# Reading the interface between a nanobody and a HicA toxin

The target is a bacterial HicA family toxin from a type II toxin-antitoxin system.

Target sequence: MARLPVCSGEEAVRAFVRAGWQLARQKGSHLSLTKPGNPNVLTVPLHRELDRGLLRALIRKAGLTVEEFEKLLR

Starting nanobody, numbered sequentially along the chain: QVKLEESGGGLVQAGGSLRLSCAASGRTSGIVLMGWFRQTPGKERELVAAITWRLGITHYADSVKGRFTISRDNAKSTVYLQMNSLKPEDTAVYYCAANLDGDARQYWGPGTQVTVSS

Backbone model:
Amino acid sequence: MARLPVCSGEEAVRAFVRAGWQLARQKGSHLSLTKPGNPNVLTVPLHRELDRGLLRALIRKAGLTVEEFEKLLR
Amino acid sequence: QVKLEESGGGLVQAGGSLRLSCAASGRTSGIVLMGWFRQTPGKERELVAAITWRLGITHYADSVKGRFTISRDNAKSTVYLQMNSLKPEDTAVYYCAANLDGDARQYWGPGTQVTVSS
């Protein structure tokens, strides 16, 4: 059972890109990602440390387990 | 608290290239995102390209994909925009922008004129 990692917004974006999400829009310090065949949009603030509740919600929207997400952070 | 200064603008013929630079000074350790916007008279500024500061993840407006490349040099606190295959519709004032961690403000440079003649 993997614990929710501490990560930055940039690290989360990289992990989601590795999972097949694509950068679609930038607004201020926020990046939005989309994935073909998925109706969700991931909006990631570029904080040096993401809020844990937000990160958990993003991982769920991405259709990933925490364990899968953690492996993508490597 | 962060000062941005662009350079590299000028006059160029269609099909040509220019490279813009933007140097950041002051409290640069907090930079998380830098980018380039452009503005023509009577219109709002539009995003051209952005780059995340630590990992270098890039994003481009559809109108410039494949022609423009954003890059950065973290040691110099500088971001660059390589503009190739320039078109007259790329004529604008180009502004450097930066966002800092924990600060809702977006910081702007004074802008540099790019003019592409047909």

Every structure and every effect on binding described here is predicted by computation, and none has been measured.

## CDR2 and the target helix

Can anyone tell me whether the opening pair of swaps, R54L/L55R in the binder's CDR2, improves affinity?

Result: No, predicted affinity drops sharply. In the starting design, both residues hydrogen-bond through their backbones to target E10. Binder R54 also forms a salt bridge with target E11, while L55 rests against E10, E11 and R14 on the target helix.

The variant cannot be placed reliably on the target, so its contacts are unknown. Removing the salt bridge and bringing a positive charge near target R14 could both hurt, but this round cannot separate them. The starting design remains the incumbent, the best so far.

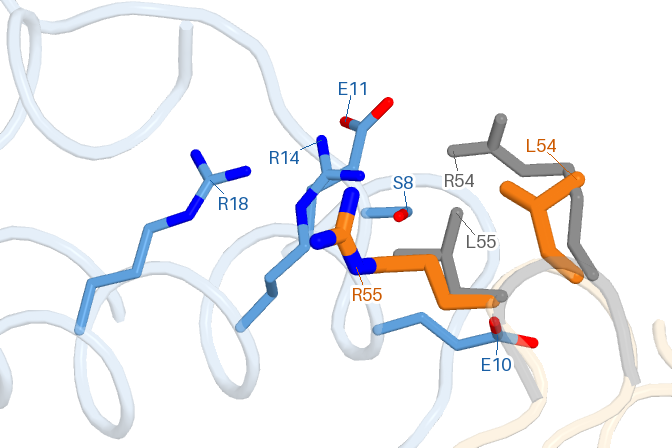
R54L/L55R laid onto the earlier design's pose, with old side chains in gray, new ones in orange and target S8, E10, E11, R14 and R18 in blue. The close-ups each come from a single predicted structure, whose polar contacts are dashed; the description keeps to bonds found in a majority of the models.

Relative to the incumbent, is the L55V variant a tighter or a looser binder?

Result: Looser, by prediction. Valine keeps the backbone hydrogen bond and still touches target E10 and R14, but it no longer reaches E11. The neighboring salt bridge from binder R54 to E11 disappears too. Leucine's extra length probably helps seat this loop on the helix, and L55 stays.

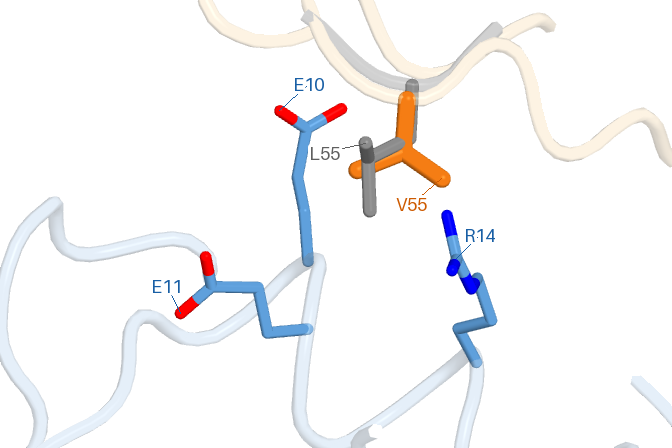
L55V beside target E10, E11 and R14.

## CDR1 and the target loop around R48

How is binding affected by L33A, in CDR1?

Result: Negatively, and the predicted loss is large. Binder L33 lies against both Q26, on a target strand, and L46, in a target loop. Alanine only grazes them. The likely explanation is that leucine fills the space between these parts of the target, which a lone methyl group cannot do. The swap is dropped.

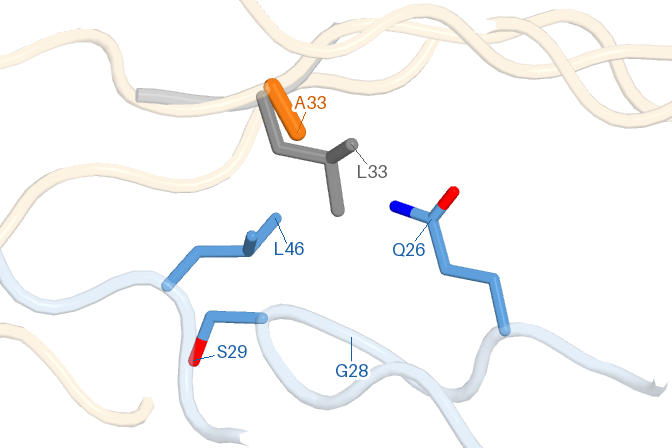
L33A with target Q26, G28, S29 and L46.

Would the CDR1 variant S29H/G30E be a stronger or a weaker candidate?

Result: Neither; it seems equivalent in the model. Binder position 29 hydrogen-bonds to target R48 through its backbone, which histidine does just as serine did. Position 30 hardly meets R48 before or after. You might expect a glutamate near an arginine to form a salt bridge, but none appears, and the incumbent stands.

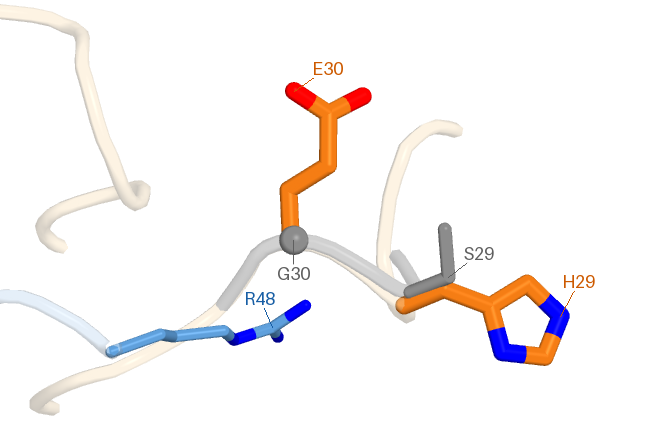
S29H/G30E near target R48.

What is your estimate for S29Y: does it improve, impair or maintain binding?

Result: It likely maintains binding, the prediction says. The backbone hydrogen bond to target R48 persists, and the aromatic ring finds no partner on the target. A contact made by the main chain can be indifferent to the side chain attached. The incumbent keeps S29.

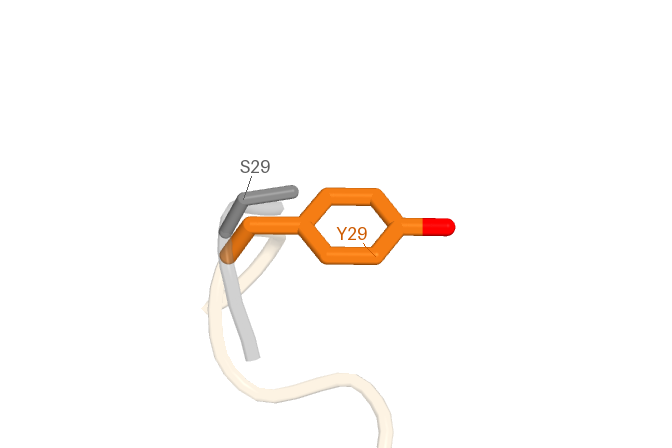
S29Y, with no target residue near enough to be drawn.

## CDR3, the target strand and their neighbors

Could you tell me whether G102R, in CDR3, improves affinity for the target?

Result: Yes, predicted affinity improves. Glycine has no lasting contact with the target. Arginine lies along target H47, hydrogen-bonds to it, and also hydrogen-bonds to the backbone of target E49. Its long side chain, tipped with hydrogen-bond donors, appears to reach a stretch of loop that glycine leaves unused. G102R joins the incumbent.

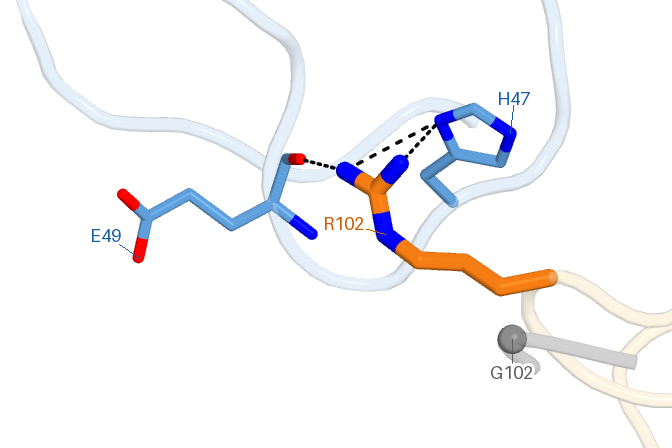
G102R with target H47 and E49.

Against this new incumbent, does H59L in CDR2 give a tighter or a looser binder?

Result: Tighter, as computed. Histidine touches target L23 and A24. Leucine keeps those contacts and extends along the strand to R25 and Q26. Even polar residues have nonpolar carbons near the backbone, and a flexible aliphatic side chain may fit that surface better than a flat, polar ring. H59L is carried forward.

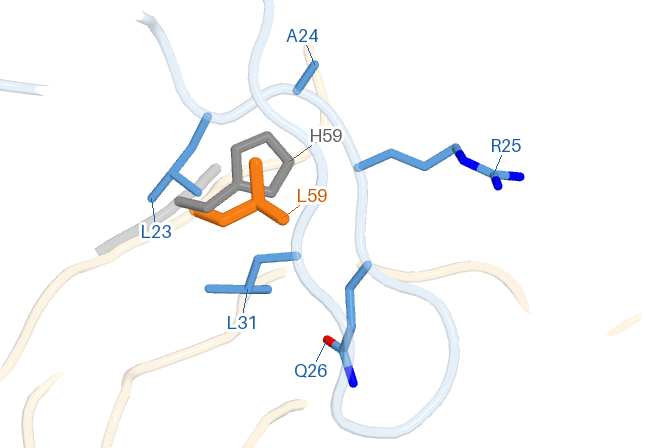
H59L with target L23, A24, R25, Q26 and L31.

Back in CDR1, how is binding affected by S29G?

Result: It isn't, really, in the prediction. Even with no side chain, position 29 keeps its backbone hydrogen bond to target R48. Serine, histidine, tyrosine and glycine all fare alike, which suggests that the side chain contributes little here. The incumbent is unchanged.

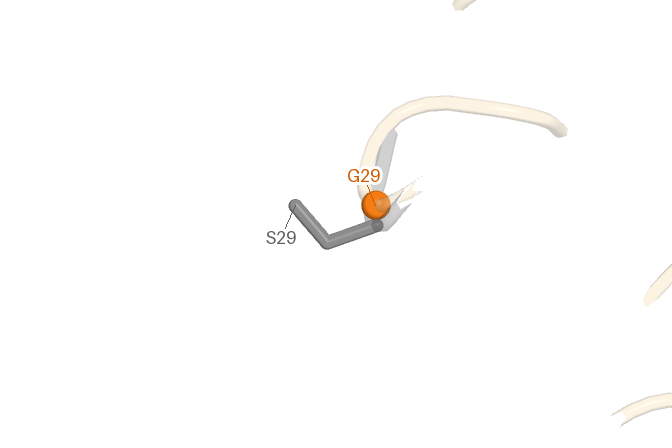
S29G, with no target residue within drawing distance.

Would V32T/L55V, which alters both CDR1 and CDR2, make a stronger or a weaker candidate?

Result: Much weaker, it seems from the model. Binder V32 makes a nonpolar contact with target L46, whereas threonine, similar in shape but polar, only brushes target L46 and E10. V55 again falls short of target E11. Elsewhere, binder L47, L59 and N99 lose touch with target Q26, A24 and G28, respectively, although binder W53 gains a backbone hydrogen bond to E10 and I57 meets target L23.

L55V was already unfavorable alone. V32T plausibly adds to the damage, but it is not tested by itself. Neither swap is kept.

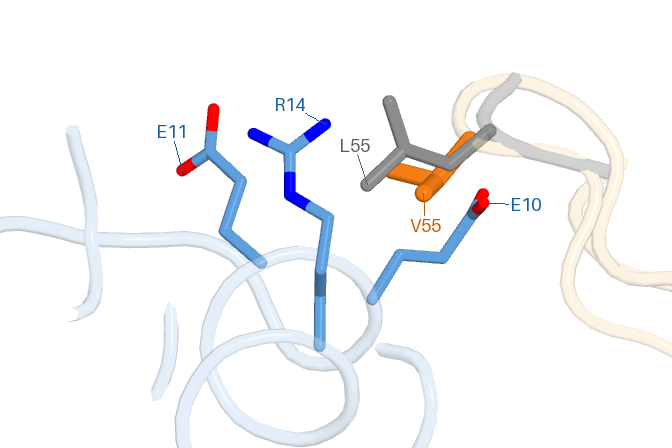
The L55V swap of this pair, with target E10, E11 and R14.

Would you estimate that N99H/Q106E, both in CDR3, improves, impairs or maintains binding?

Result: It likely improves binding, by prediction. Histidine preserves asparagine's contacts with target G28 and S29 and adds a hydrogen bond to target Q26. Binder position 106 stays at the margin, skimming target Q26 and G28 as glutamine and only G28 as glutamate. Binder T52 loses its contact with target L46.

The new hydrogen bond is a tempting explanation, but the swaps arrive together, so the credit belongs to the pair. Both enter the incumbent.

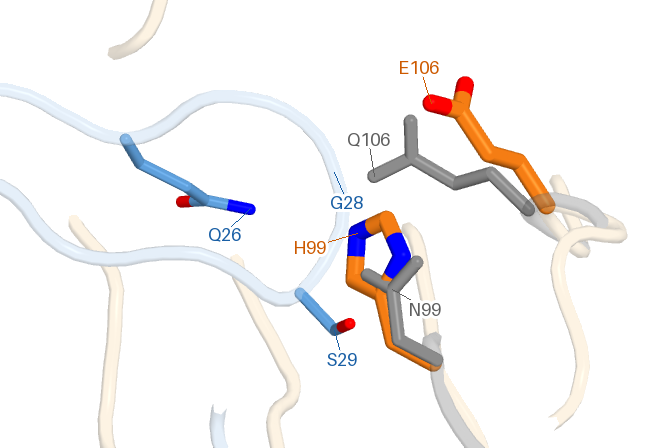
N99H/Q106E with target Q26, G28 and S29.

## Around target Q26 and out to the rim

Who can tell me whether A50E, in CDR2, improves affinity?

Result: No, computed affinity drops steeply. In the incumbent, A50 scarcely reaches target Q26. Glutamate presses against Q26 and hydrogen-bonds to it, and binder T52 regains target L46, while the binder's framework residue L47 loses its contact with Q26.

These contacts alone do not explain so large a fall. One possibility is that confining a charged group here costs more in lost contact with water than the hydrogen bond repays. A50 stays.

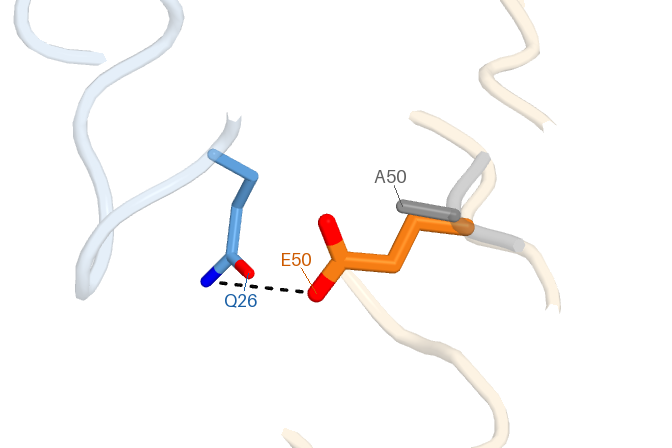
A50E beside target Q26.

Compared with the incumbent, is L59F tighter or looser on the target?

Result: Looser, the model predicts. Phenylalanine keeps target L23 but trades A24, R25 and Q26 for V13, V17 and L31. Binder L47 loses target Q26, and binder D101 gives up its packing and hydrogen bond with target R48 while gaining a hydrogen bond to H47. The bulky ring seems to settle in a different spot and shift the wider interface, so leucine is retained.

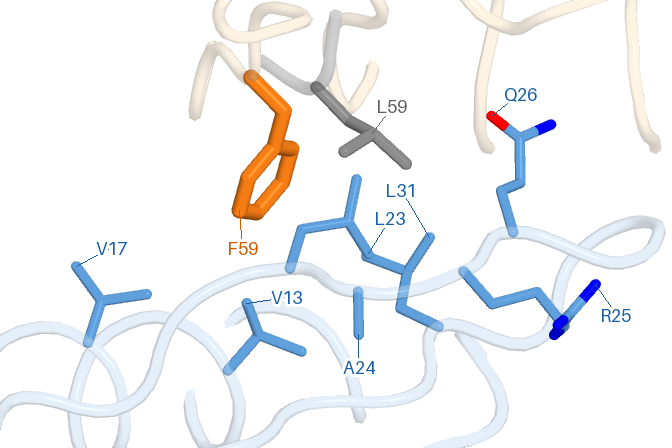
L59F with target V13, V17, L23, A24, R25, Q26 and L31.

How does binding respond to G30N, in CDR1?

Result: Hardly at all, as modelled. Asparagine, like glycine and glutamate before it, makes only glancing contact with target R48. Position 30 appears too peripheral for these side chains to matter, and the swap is not adopted.

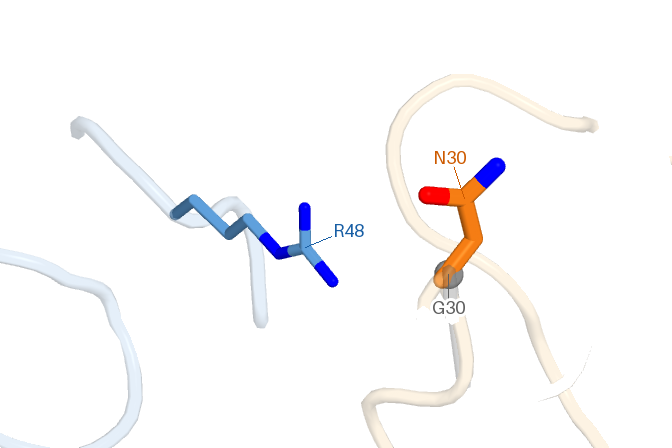
G30N near target R48.

Is the A50T variant a stronger or a weaker candidate?

Result: Neither; its predicted binding is about the same. Threonine sits more fully against target Q26 than alanine does, but binder L47 loses its own contact with Q26, so the changes may cancel. Because L47 also loses that contact with A50E, the much poorer showing of glutamate more likely reflects its charge or length. The incumbent keeps alanine.

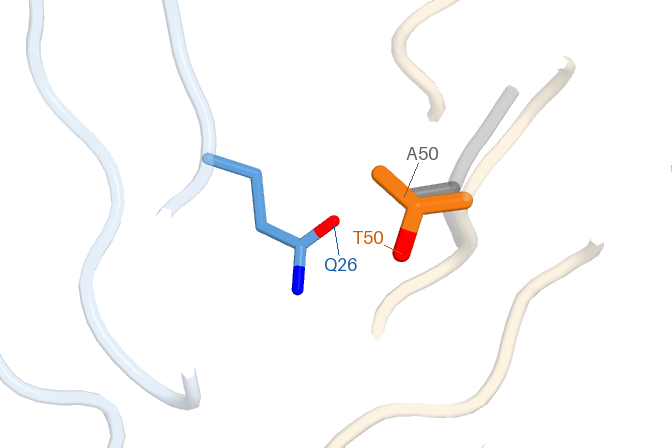
A50T beside target Q26.

## From the target helix across to the strand

What would you estimate for L55I: improved, impaired or maintained binding?

Result: Likely maintained, according to the prediction. Isoleucine retains the backbone hydrogen bond to target E10 and touches E10, E11 and R14, as leucine does. Isoleucine and valine both branch close to the backbone, so valine's trouble is probably its smaller size. With nothing gained, L55 remains.

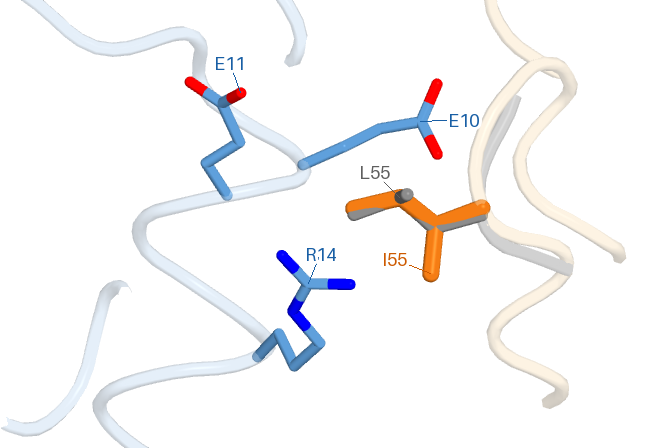
L55I with target E10, E11 and R14.

Would you tell me whether L55Y/H99S, spanning CDR2 and CDR3, improves affinity?

Result: No, affinity is predicted to drop. Tyrosine keeps leucine's contacts on the target helix. Serine loses the hydrogen bond to target Q26 and the packing against G28, though it bonds to the G28 backbone and still touches target S29. Binder L47 also parts from Q26, while binder L33 and I57 pick up target L31 and L23, respectively.

A poorer hold on Q26 would fit the outcome, but a cost from tyrosine's bulk cannot be excluded. The pair is set aside.

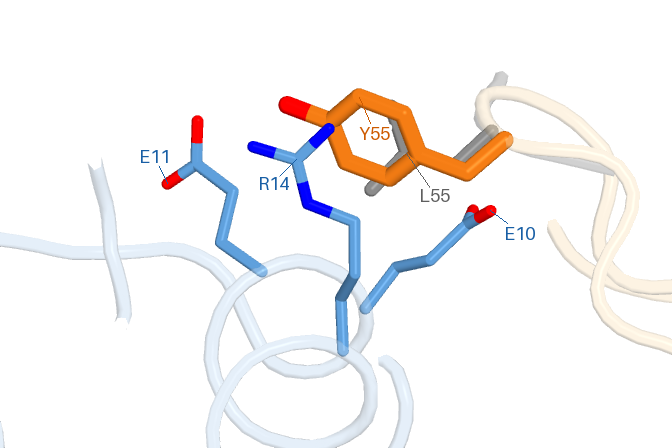
The L55Y swap of this pair, with target E10, E11 and R14.

Next to the incumbent, is the CDR2 variant T58R/L59V a tighter or a looser binder?

Result: Looser, in the computation. Position 58 is only in fleeting contact with target L23, whether threonine or arginine. V59 touches target L23 and L31 but misses A24, R25 and Q26, and binder H99 loses its hydrogen bond to Q26. New contacts from binder T52 to target L46 and from I57 to target E10 apparently do not compensate. The shorter side chain at 59 is the likelier cause, though it is not isolated, and neither swap is kept.

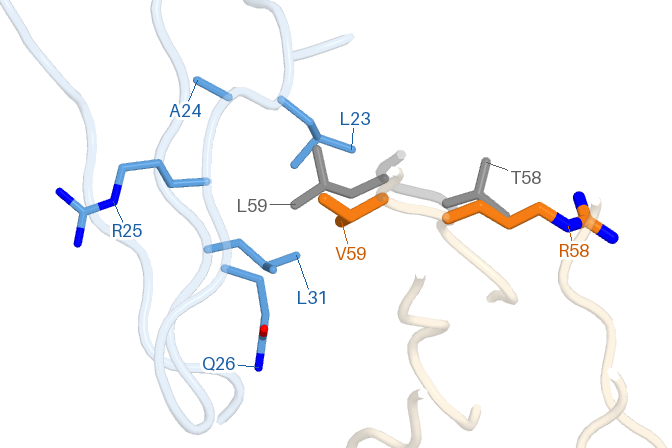
T58R/L59V with target L23, A24, R25, Q26 and L31.

How is binding affected by L59N?

Result: Negatively, by prediction. Asparagine is close to leucine in size, but it is polar, and along the strand it keeps only target L23. The hydrogen bond from binder H99 to target Q26 is again lost, while binder T52 regains target L46. This site seems to need nonpolar character as well as a suitable size, and L59 stays.

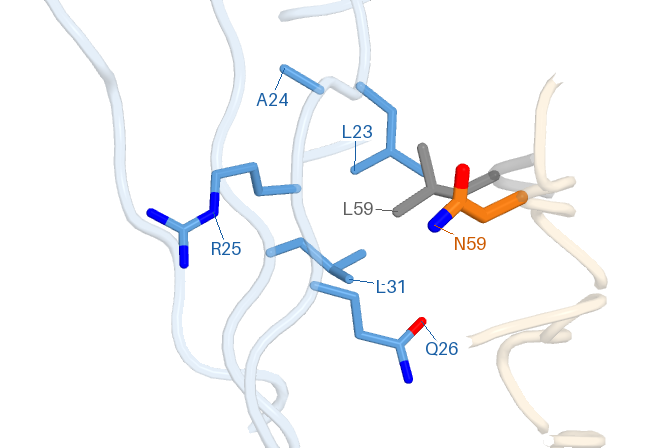
L59N with target L23, A24, R25, Q26 and L31.

## The interface as a whole

The best design overall carries H59L/N99H/G102R/Q106E. It is predicted to bind far better than the starting nanobody, and its interface is modelled with confidence.

Final sequence: QVKLEESGGGLVQAGGSLRLSCAASGRTSGIVLMGWFRQTPGKERELVAAITWRLGITLYADSVKGRFTISRDNAKSTVYLQMNSLKPEDTAVYYCAAHLDRDAREYWGPGTQVTVSS

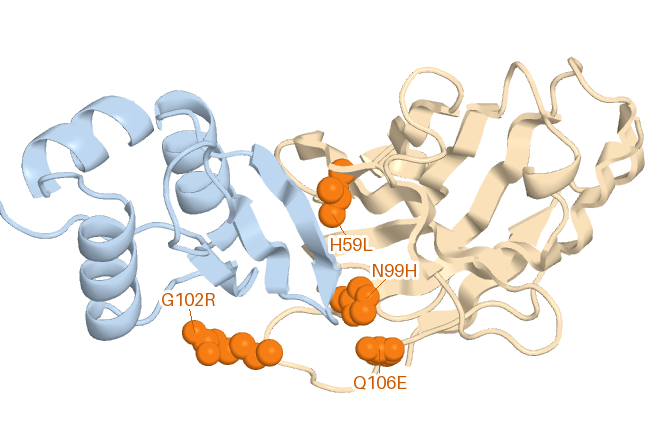
The final complex, with the target in pale blue, the binder in pale orange and the side chains that differ from the start as orange spheres.

So what does this target want from a binder? On the target helix, the predictions favor leucine or isoleucine at binder position 55, large enough to span E10, E11 and R14. Around it, binder T52 hydrogen-bonds to target E10, R54 pairs with target E11, and I57 covers target V13 and R14.

Along the target strand, they favor leucine at binder position 59, which runs from L23 to Q26 and outperforms histidine, phenylalanine and asparagine. They also favor the nonpolar bulk of binder L33 between target Q26 and L46, and a small, uncharged residue at 50. Binder V32 against target L46 and H99 bonding to target Q26 belong to the favored arrangement, although the evidence for each comes from paired swaps.

At the target loop from H47 to E49, the predictions favor arginine at binder position 102, alongside D101, which engages target R48. Binder positions 29 and 30 accept every replacement tried, with no predicted gain.

The changes to avoid, on these predictions, are shortening binder L33 or L55, placing glutamate at 50, making 59 aromatic or polar, and exchanging the arginine and leucine at 54 and 55.